Target, an HPr family phosphocarrier protein from Planctomycetota: MWAGEGTLDEPVCQTTVQIRSQNGLHLRPAMQFVDLANQYDCEITIGNEKRRGDAKSIMHVIGLAAAAGTRLEITAKGPRAEEAVEVLRAFMERQTFDEEPSEDKK

Starting design, an 89-residue minibinder: MSKKEARKILKKALKKAEKKMDKIIEKLKKTSKKLARWLKKWERKLIKYIKKDIKKVKPEEVEERLAIIKILFKDLLDDYKEEAKKENQ

Computed backbone of the complex, before any changes:
């Protein structure tokens, strides 16, 4: 009865992001990230090798930001996992562009 | 400690932080109703998320969660100060 198939699991997608803002993941972008994560029914975790937490939890996300300055991994498992990872990664890149650097000198 | 005790401790800390923020909002209403509504809107949203997390807390996490509540409200005040600078222009 047990087919022994190890691939009956839901889709799993991963990506790596780096927090580049000097202010880190502040409250408003953190709440926006949590809002986006909560729109997907899949399981979403964020963290690094030292600490991982629920991407849908504001306390877990802020707790990781206190350790900002390292790379973070976003992992999604379940329905629309690939879309969730891509949306969340894109959000992190938009936060980087919220304050456009003035590198064009006159 | 029990799960109930952990939640009670965190709820008490959240209420204390809310009272401090509400005093700020009350004073702010006298000078800028727009900023007061802005700060109240974000406070309400933040409290909603914190209450959701408190339901899932484990007793061994209480000290960490107390510190995070302080960080969250401090960050909200910092965001408010940034928003207030924009309005003075």

The site is a largely helical face of the target, where the hydrophobic L27, M31, I58, M59 and I62 lie among the polar R28, D35, R51, S57 and H60. The binder covers it with its second and third helices. From helix 2, Y49 lies against target M31 and I58, and D53 hydrogen-bonds to target S57 and the backbone of I58 and M59. From helix 3, I68 and I69 meet target M59, L72 meets target I62, and L76 meets target L27. All structures and effects described here are computed predictions, unconfirmed by experiment.

Round 1 pairs W42R with D79E, and the result outperforms the starting design in silico. On helix 2, W42 rests against target R28 and M31, which the arginine only grazes, and binder W38 loses its contact with R28 too. On helix 3, the longer E79 keeps the aspartate's hydrogen bond to the backbone of target R28 and trades a salt bridge for packing against target L27 and R28. The gain cannot be assigned to either mutation, and both enter the working design.

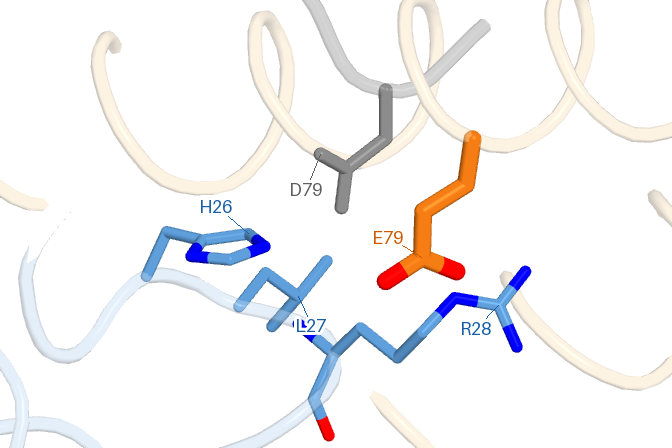
D79E beside target H26, L27 and R28, with the old side chain in gray, the new one in orange and target residues in blue. Throughout, dashed lines are the polar contacts of just the one model drawn; the discussion ignores those that don't recur across predictions.

Round 2 tries L46A and I69F, which together underperform the working design. L46 on helix 2 covers target L27 and M31, while alanine scarcely reaches M31. F69 meets target M59 as the isoleucine does. Lost hydrophobic cover is a plausible cause, though the added bulk at 69 may also matter. Neither is kept.

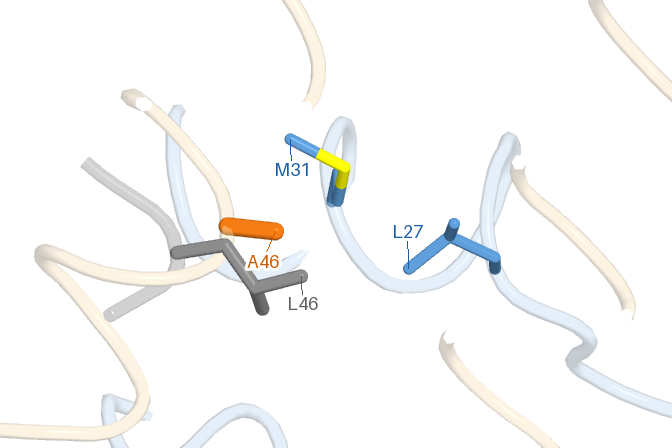
L46A with target L27 and M31.

In round 3, I50V and L72N underperform by a wide margin and are dropped. V50 makes closer contact with target M59 than the isoleucine does, but N72 gives up the leucine's packing against target I62. A polar amide is a poor partner for a hydrophobic patch, which makes L72N the likelier cause, although it is not tested alone.

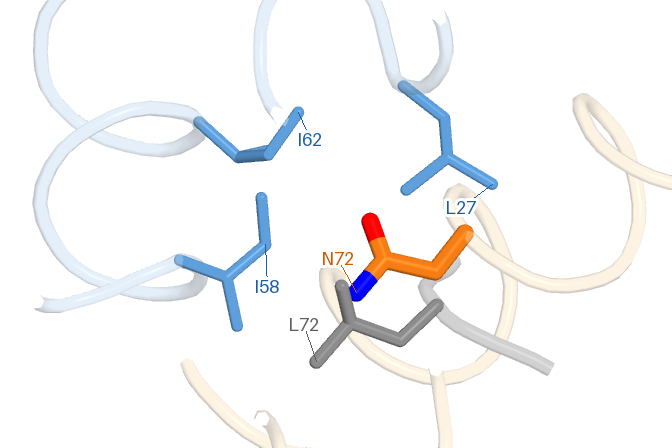
L72N with target L27, I58 and I62.

Round 4 combines Y49N and D75M, and the pair falls far below the working design. The Y49 ring spans target M31, V34 and I58, and the residue hydrogen-bonds to target D35. Asparagine retains only I58, adding a bond to its backbone. On helix 3, M75 spreads over target H26, L27 and I62 but cannot make the aspartate's bond to the L27 backbone. Either loss could contribute, and both mutations are set aside.

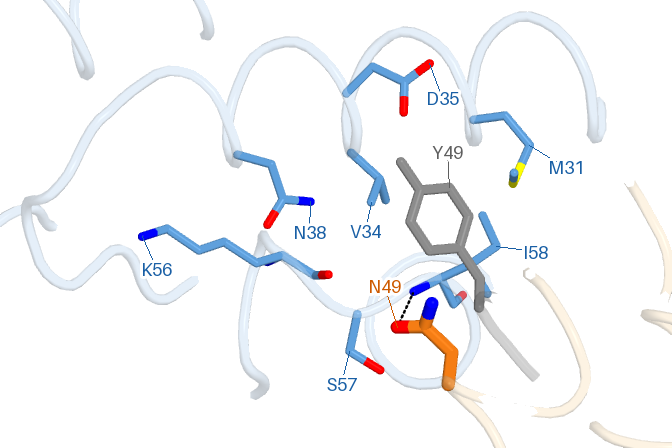
Y49N among target M31, V34, D35, N38 and I58.

I50L and I68V, in round 5, underperform in silico. L50 settles against target I58 and M59, which the isoleucine hardly reaches, and V68 still meets target M59. These contacts do not explain the decline. The working design keeps both isoleucines.

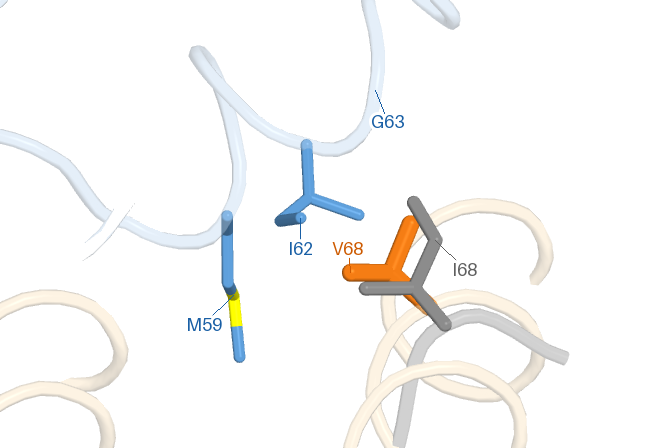
I68V with target M59, I62 and G63.

Round 6 makes the single mutation R65F, which outperforms the working design. In this helix 3 position, arginine lies against target M59, whereas phenylalanine covers both M59 and H60. Binder E61 also gains a hydrogen bond to target H60. A flat, uncharged ring probably suits the methionine and histidine better than a flexible, charged chain does. F65 is carried forward.

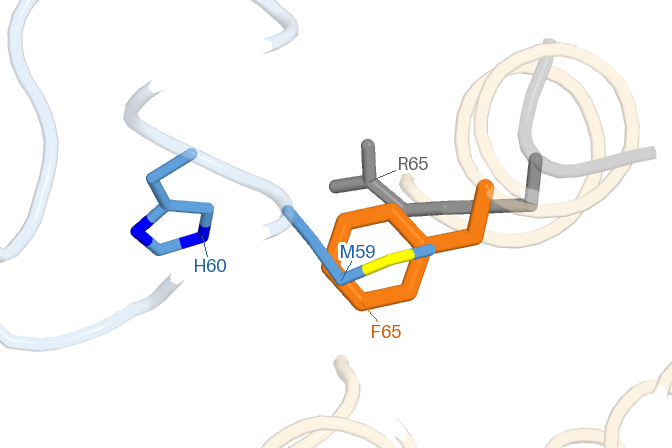
R65F with target M59 and H60.

F65Y in round 7 performs on a par with the working design. Tyrosine preserves the packing on target M59 and H60 and adds a hydrogen bond to H60. The ring appears to supply the benefit, with little to gain from a hydroxyl that could equally bond to water. F65 stays.

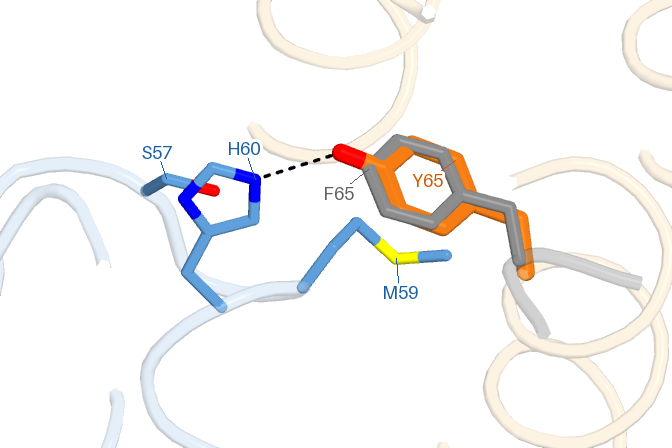
F65Y with target S57, M59 and H60.

Round 8 introduces K45R and E64R, with no appreciable change in silico. On helix 2, R45 repeats the lysine's contact with target M31 and its salt bridge to target D35. On helix 3, R64 replaces a salt bridge to target R51 with a close approach of like charges, but it also packs against target R51 and G63 and bonds to the G63 backbone. These effects may offset each other, or the original bridge may count for little. Neither mutation is adopted.

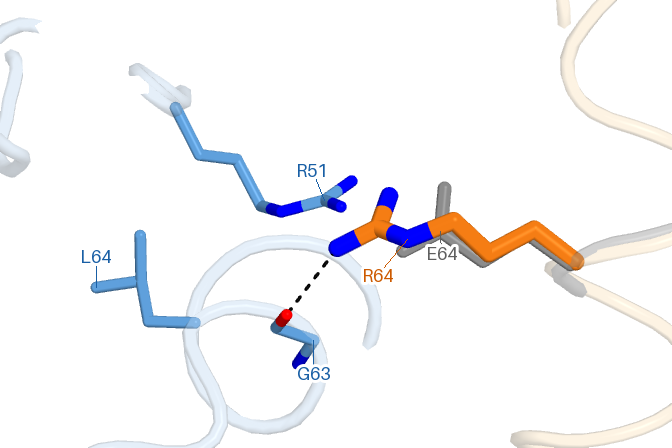
E64R with target R51, G63 and L64.

In round 9, D75G matches the working design. Glycine forfeits the hydrogen bond to the backbone of target L27 and most of the contact with that residue, while binder L46 picks up target M31 and binder L72 picks up target I58. The aspartate thus seems dispensable, which suggests that the drop in round 4 comes from Y49N or from the bulk of M75. D75 remains.

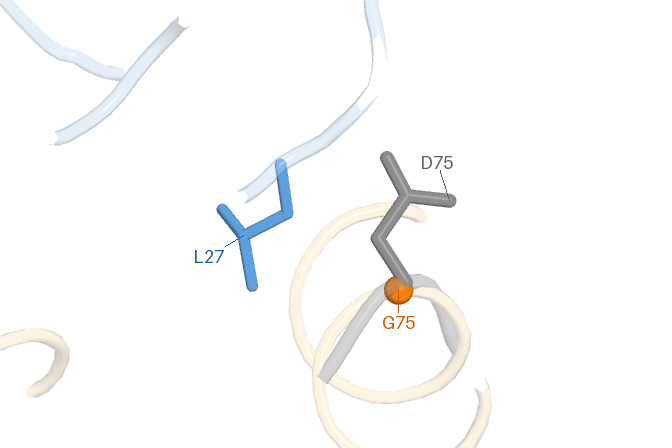
D75G near target L27, with the old binder superimposed on the new pose.

Round 10 tests L76F and comes out about level. Both side chains rest on target L27. With phenylalanine, binder L46 also reaches target M31 and binder E83 forms a salt bridge with target R28, to no net advantage. This helix 3 position apparently has room for a larger hydrophobic group without needing one, and L76 is retained.

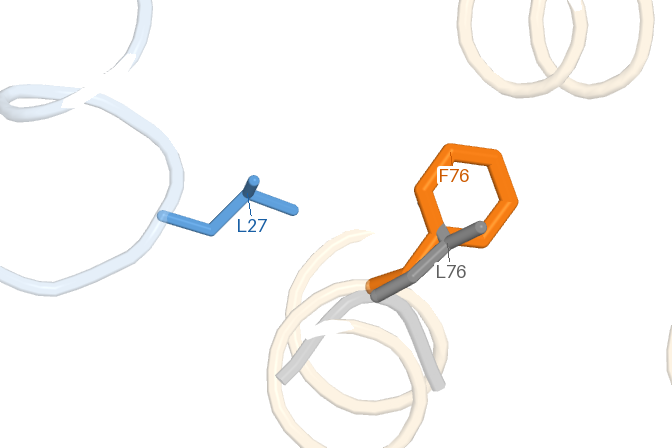
L76F with target L27.

L72Y, the mutation in round 11, underperforms severely. Leucine packs against target I62, while tyrosine touches target L27, I58, M59 and I62 and bonds to the I58 backbone. Meanwhile binder I69 loses target M59, binder E79 loses its packing on target L27, and binder R42 comes near the like-charged target R28. The large ring probably crowds the middle of the interface and disturbs the fit around it, so a wider reach need not mean a better design. L72 stays.

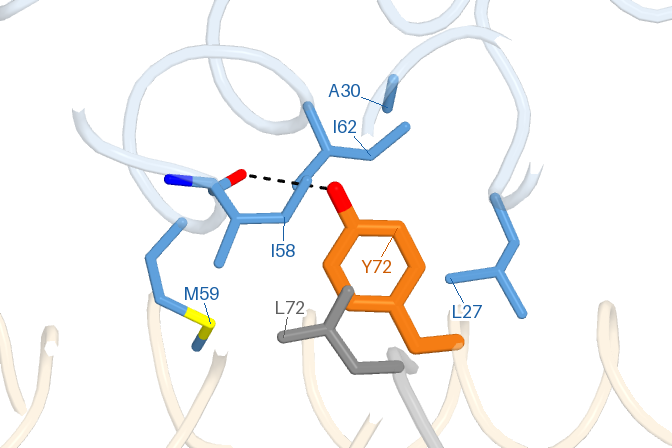
L72Y among target L27, A30, I58, M59 and I62.

Round 12 joins L46F to F65Y, and the combination underperforms. F46 reaches target M31 as well as the L27 that leucine contacts. Y65 bonds to target H60 but no longer packs against it, and binder E61 loses its own bond to H60. Because F65Y alone is neutral, the cost likely lies with L46F or with the pairing, perhaps because a ring at 46 shifts the binder. Both are discarded.

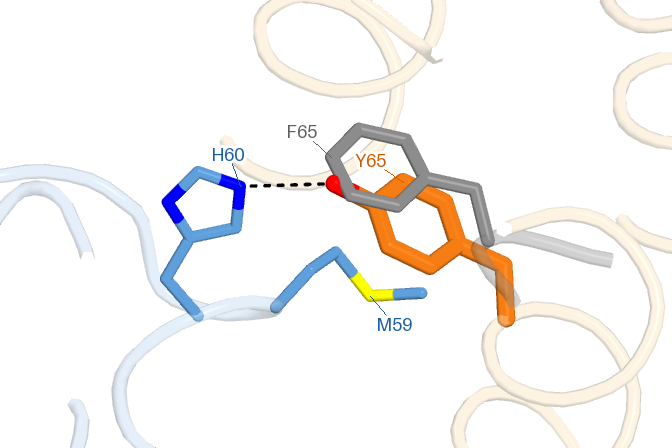
F65Y with target M59 and H60.

Round 13 brings R7Q and Y49H, which outperform the working design in silico. Position 7, on helix 1, has no stable target contact with either residue. H49 does what the tyrosine does with a smaller ring, packing against target M31 and I58 and hydrogen-bonding to target D35. Elsewhere, binder L72 gains target I58, binder I69 loses target M59, and binder R42 approaches target R28. Closer seating around the histidine is conceivable, but the contacts give no clear explanation and neither mutation is isolated. Both join the working design.

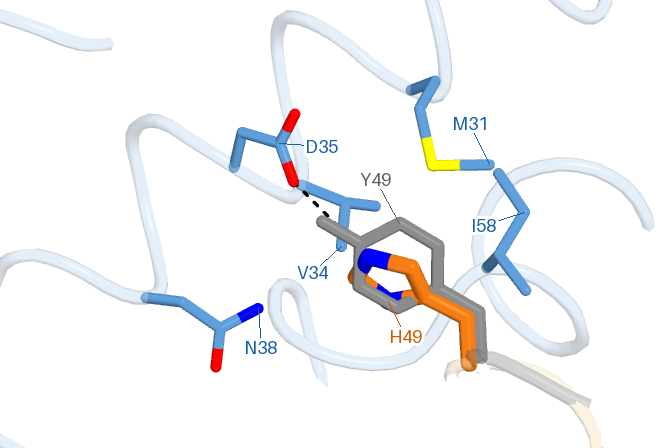
Y49H among target M31, V34, D35, N38 and I58.

K11R in round 14 leaves performance essentially unchanged. Neither side chain makes a lasting contact with the target from this spot on helix 1, and the charge is the same, so the interface has little reason to respond. K11 is kept.

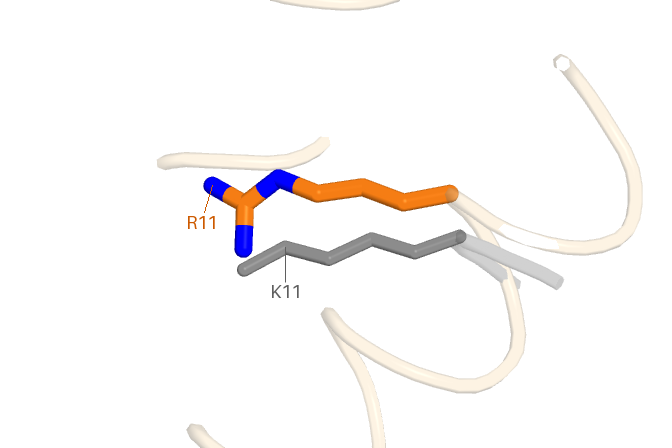
K11R, with no target residue close enough to be drawn.

In round 15, L76D underperforms the working design. Aspartate hardly meets target L27, which the leucine covers. Although binder L72 now reaches L27, it loses target I58, while binder H49 loses target M31 and binder D75 loses its bond to the L27 backbone. Given that phenylalanine is tolerated here, the likely problem is a short, charged side chain facing a hydrophobic one. L76 stays.

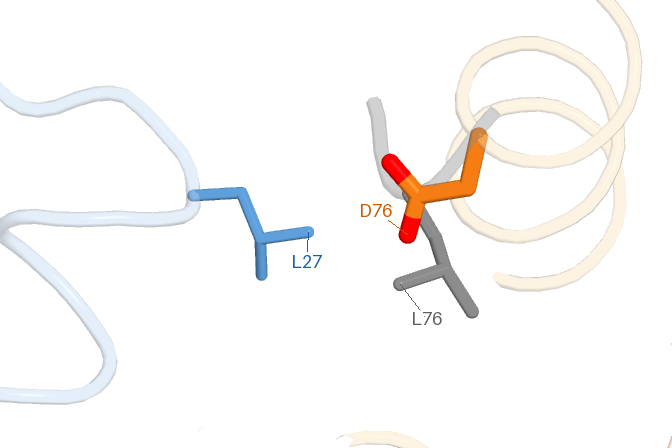
L76D with target L27.

Round 16 tries K56H, a neutral change in silico. The lysine, on helix 2, only brushes target D54, and histidine makes no persistent contact. The position seems too peripheral to matter much, and the mutation is not taken up.

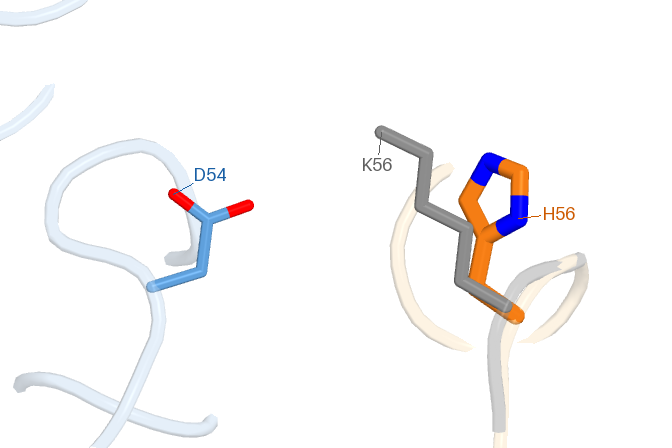
K56H near target D54.

The best design overall comes from round 13 and carries R7Q, W42R, Y49H, R65F and D79E. It far outperforms the starting design in silico, and its interface is predicted with confidence.

Final design: MSKKEAQKILKKALKKAEKKMDKIIEKLKKTSKKLARWLKKRERKLIKHIKKDIKKVKPEEVEEFLAIIKILFKDLLDEYKEEAKKENQ

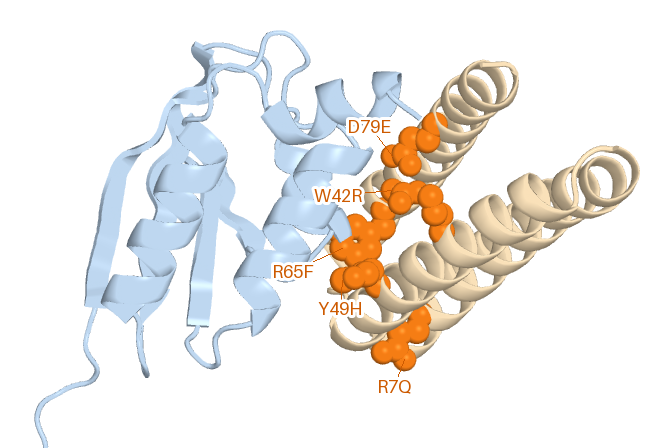
The final complex, with the target in pale blue, the binder in pale orange and side chains that differ from the start as orange spheres.

Against this target, the predictions favor well-fitted hydrophobic side chains over the central patch. Binder position 72, facing target I58 and I62, does best with leucine. Position 76 accepts leucine or phenylalanine against target L27, and position 65 prefers an aromatic ring against target M59 and H60. At 49, the better designs have a ring that lies on target M31 and I58 while hydrogen-bonding to target D35. Leucine at 46 and isoleucine at 50 and 68 are the safer choices, although their alternatives are tested only in pairs.

Polar contacts surround this patch. Binder D53, never varied, holds target S57 and the backbone of I58 and M59. A positive residue at 45 pairs with target D35, E79 bonds to the backbone of target R28, and K52 and E61 bond to target N38 and H60, respectively. The bonds made by binder E64 and D75 appear replaceable. The predictions argue against a bulky tyrosine at 72 and a negative charge at 76 and, less directly, against asparagine at 49 or 72 and a much smaller or larger side chain at 46.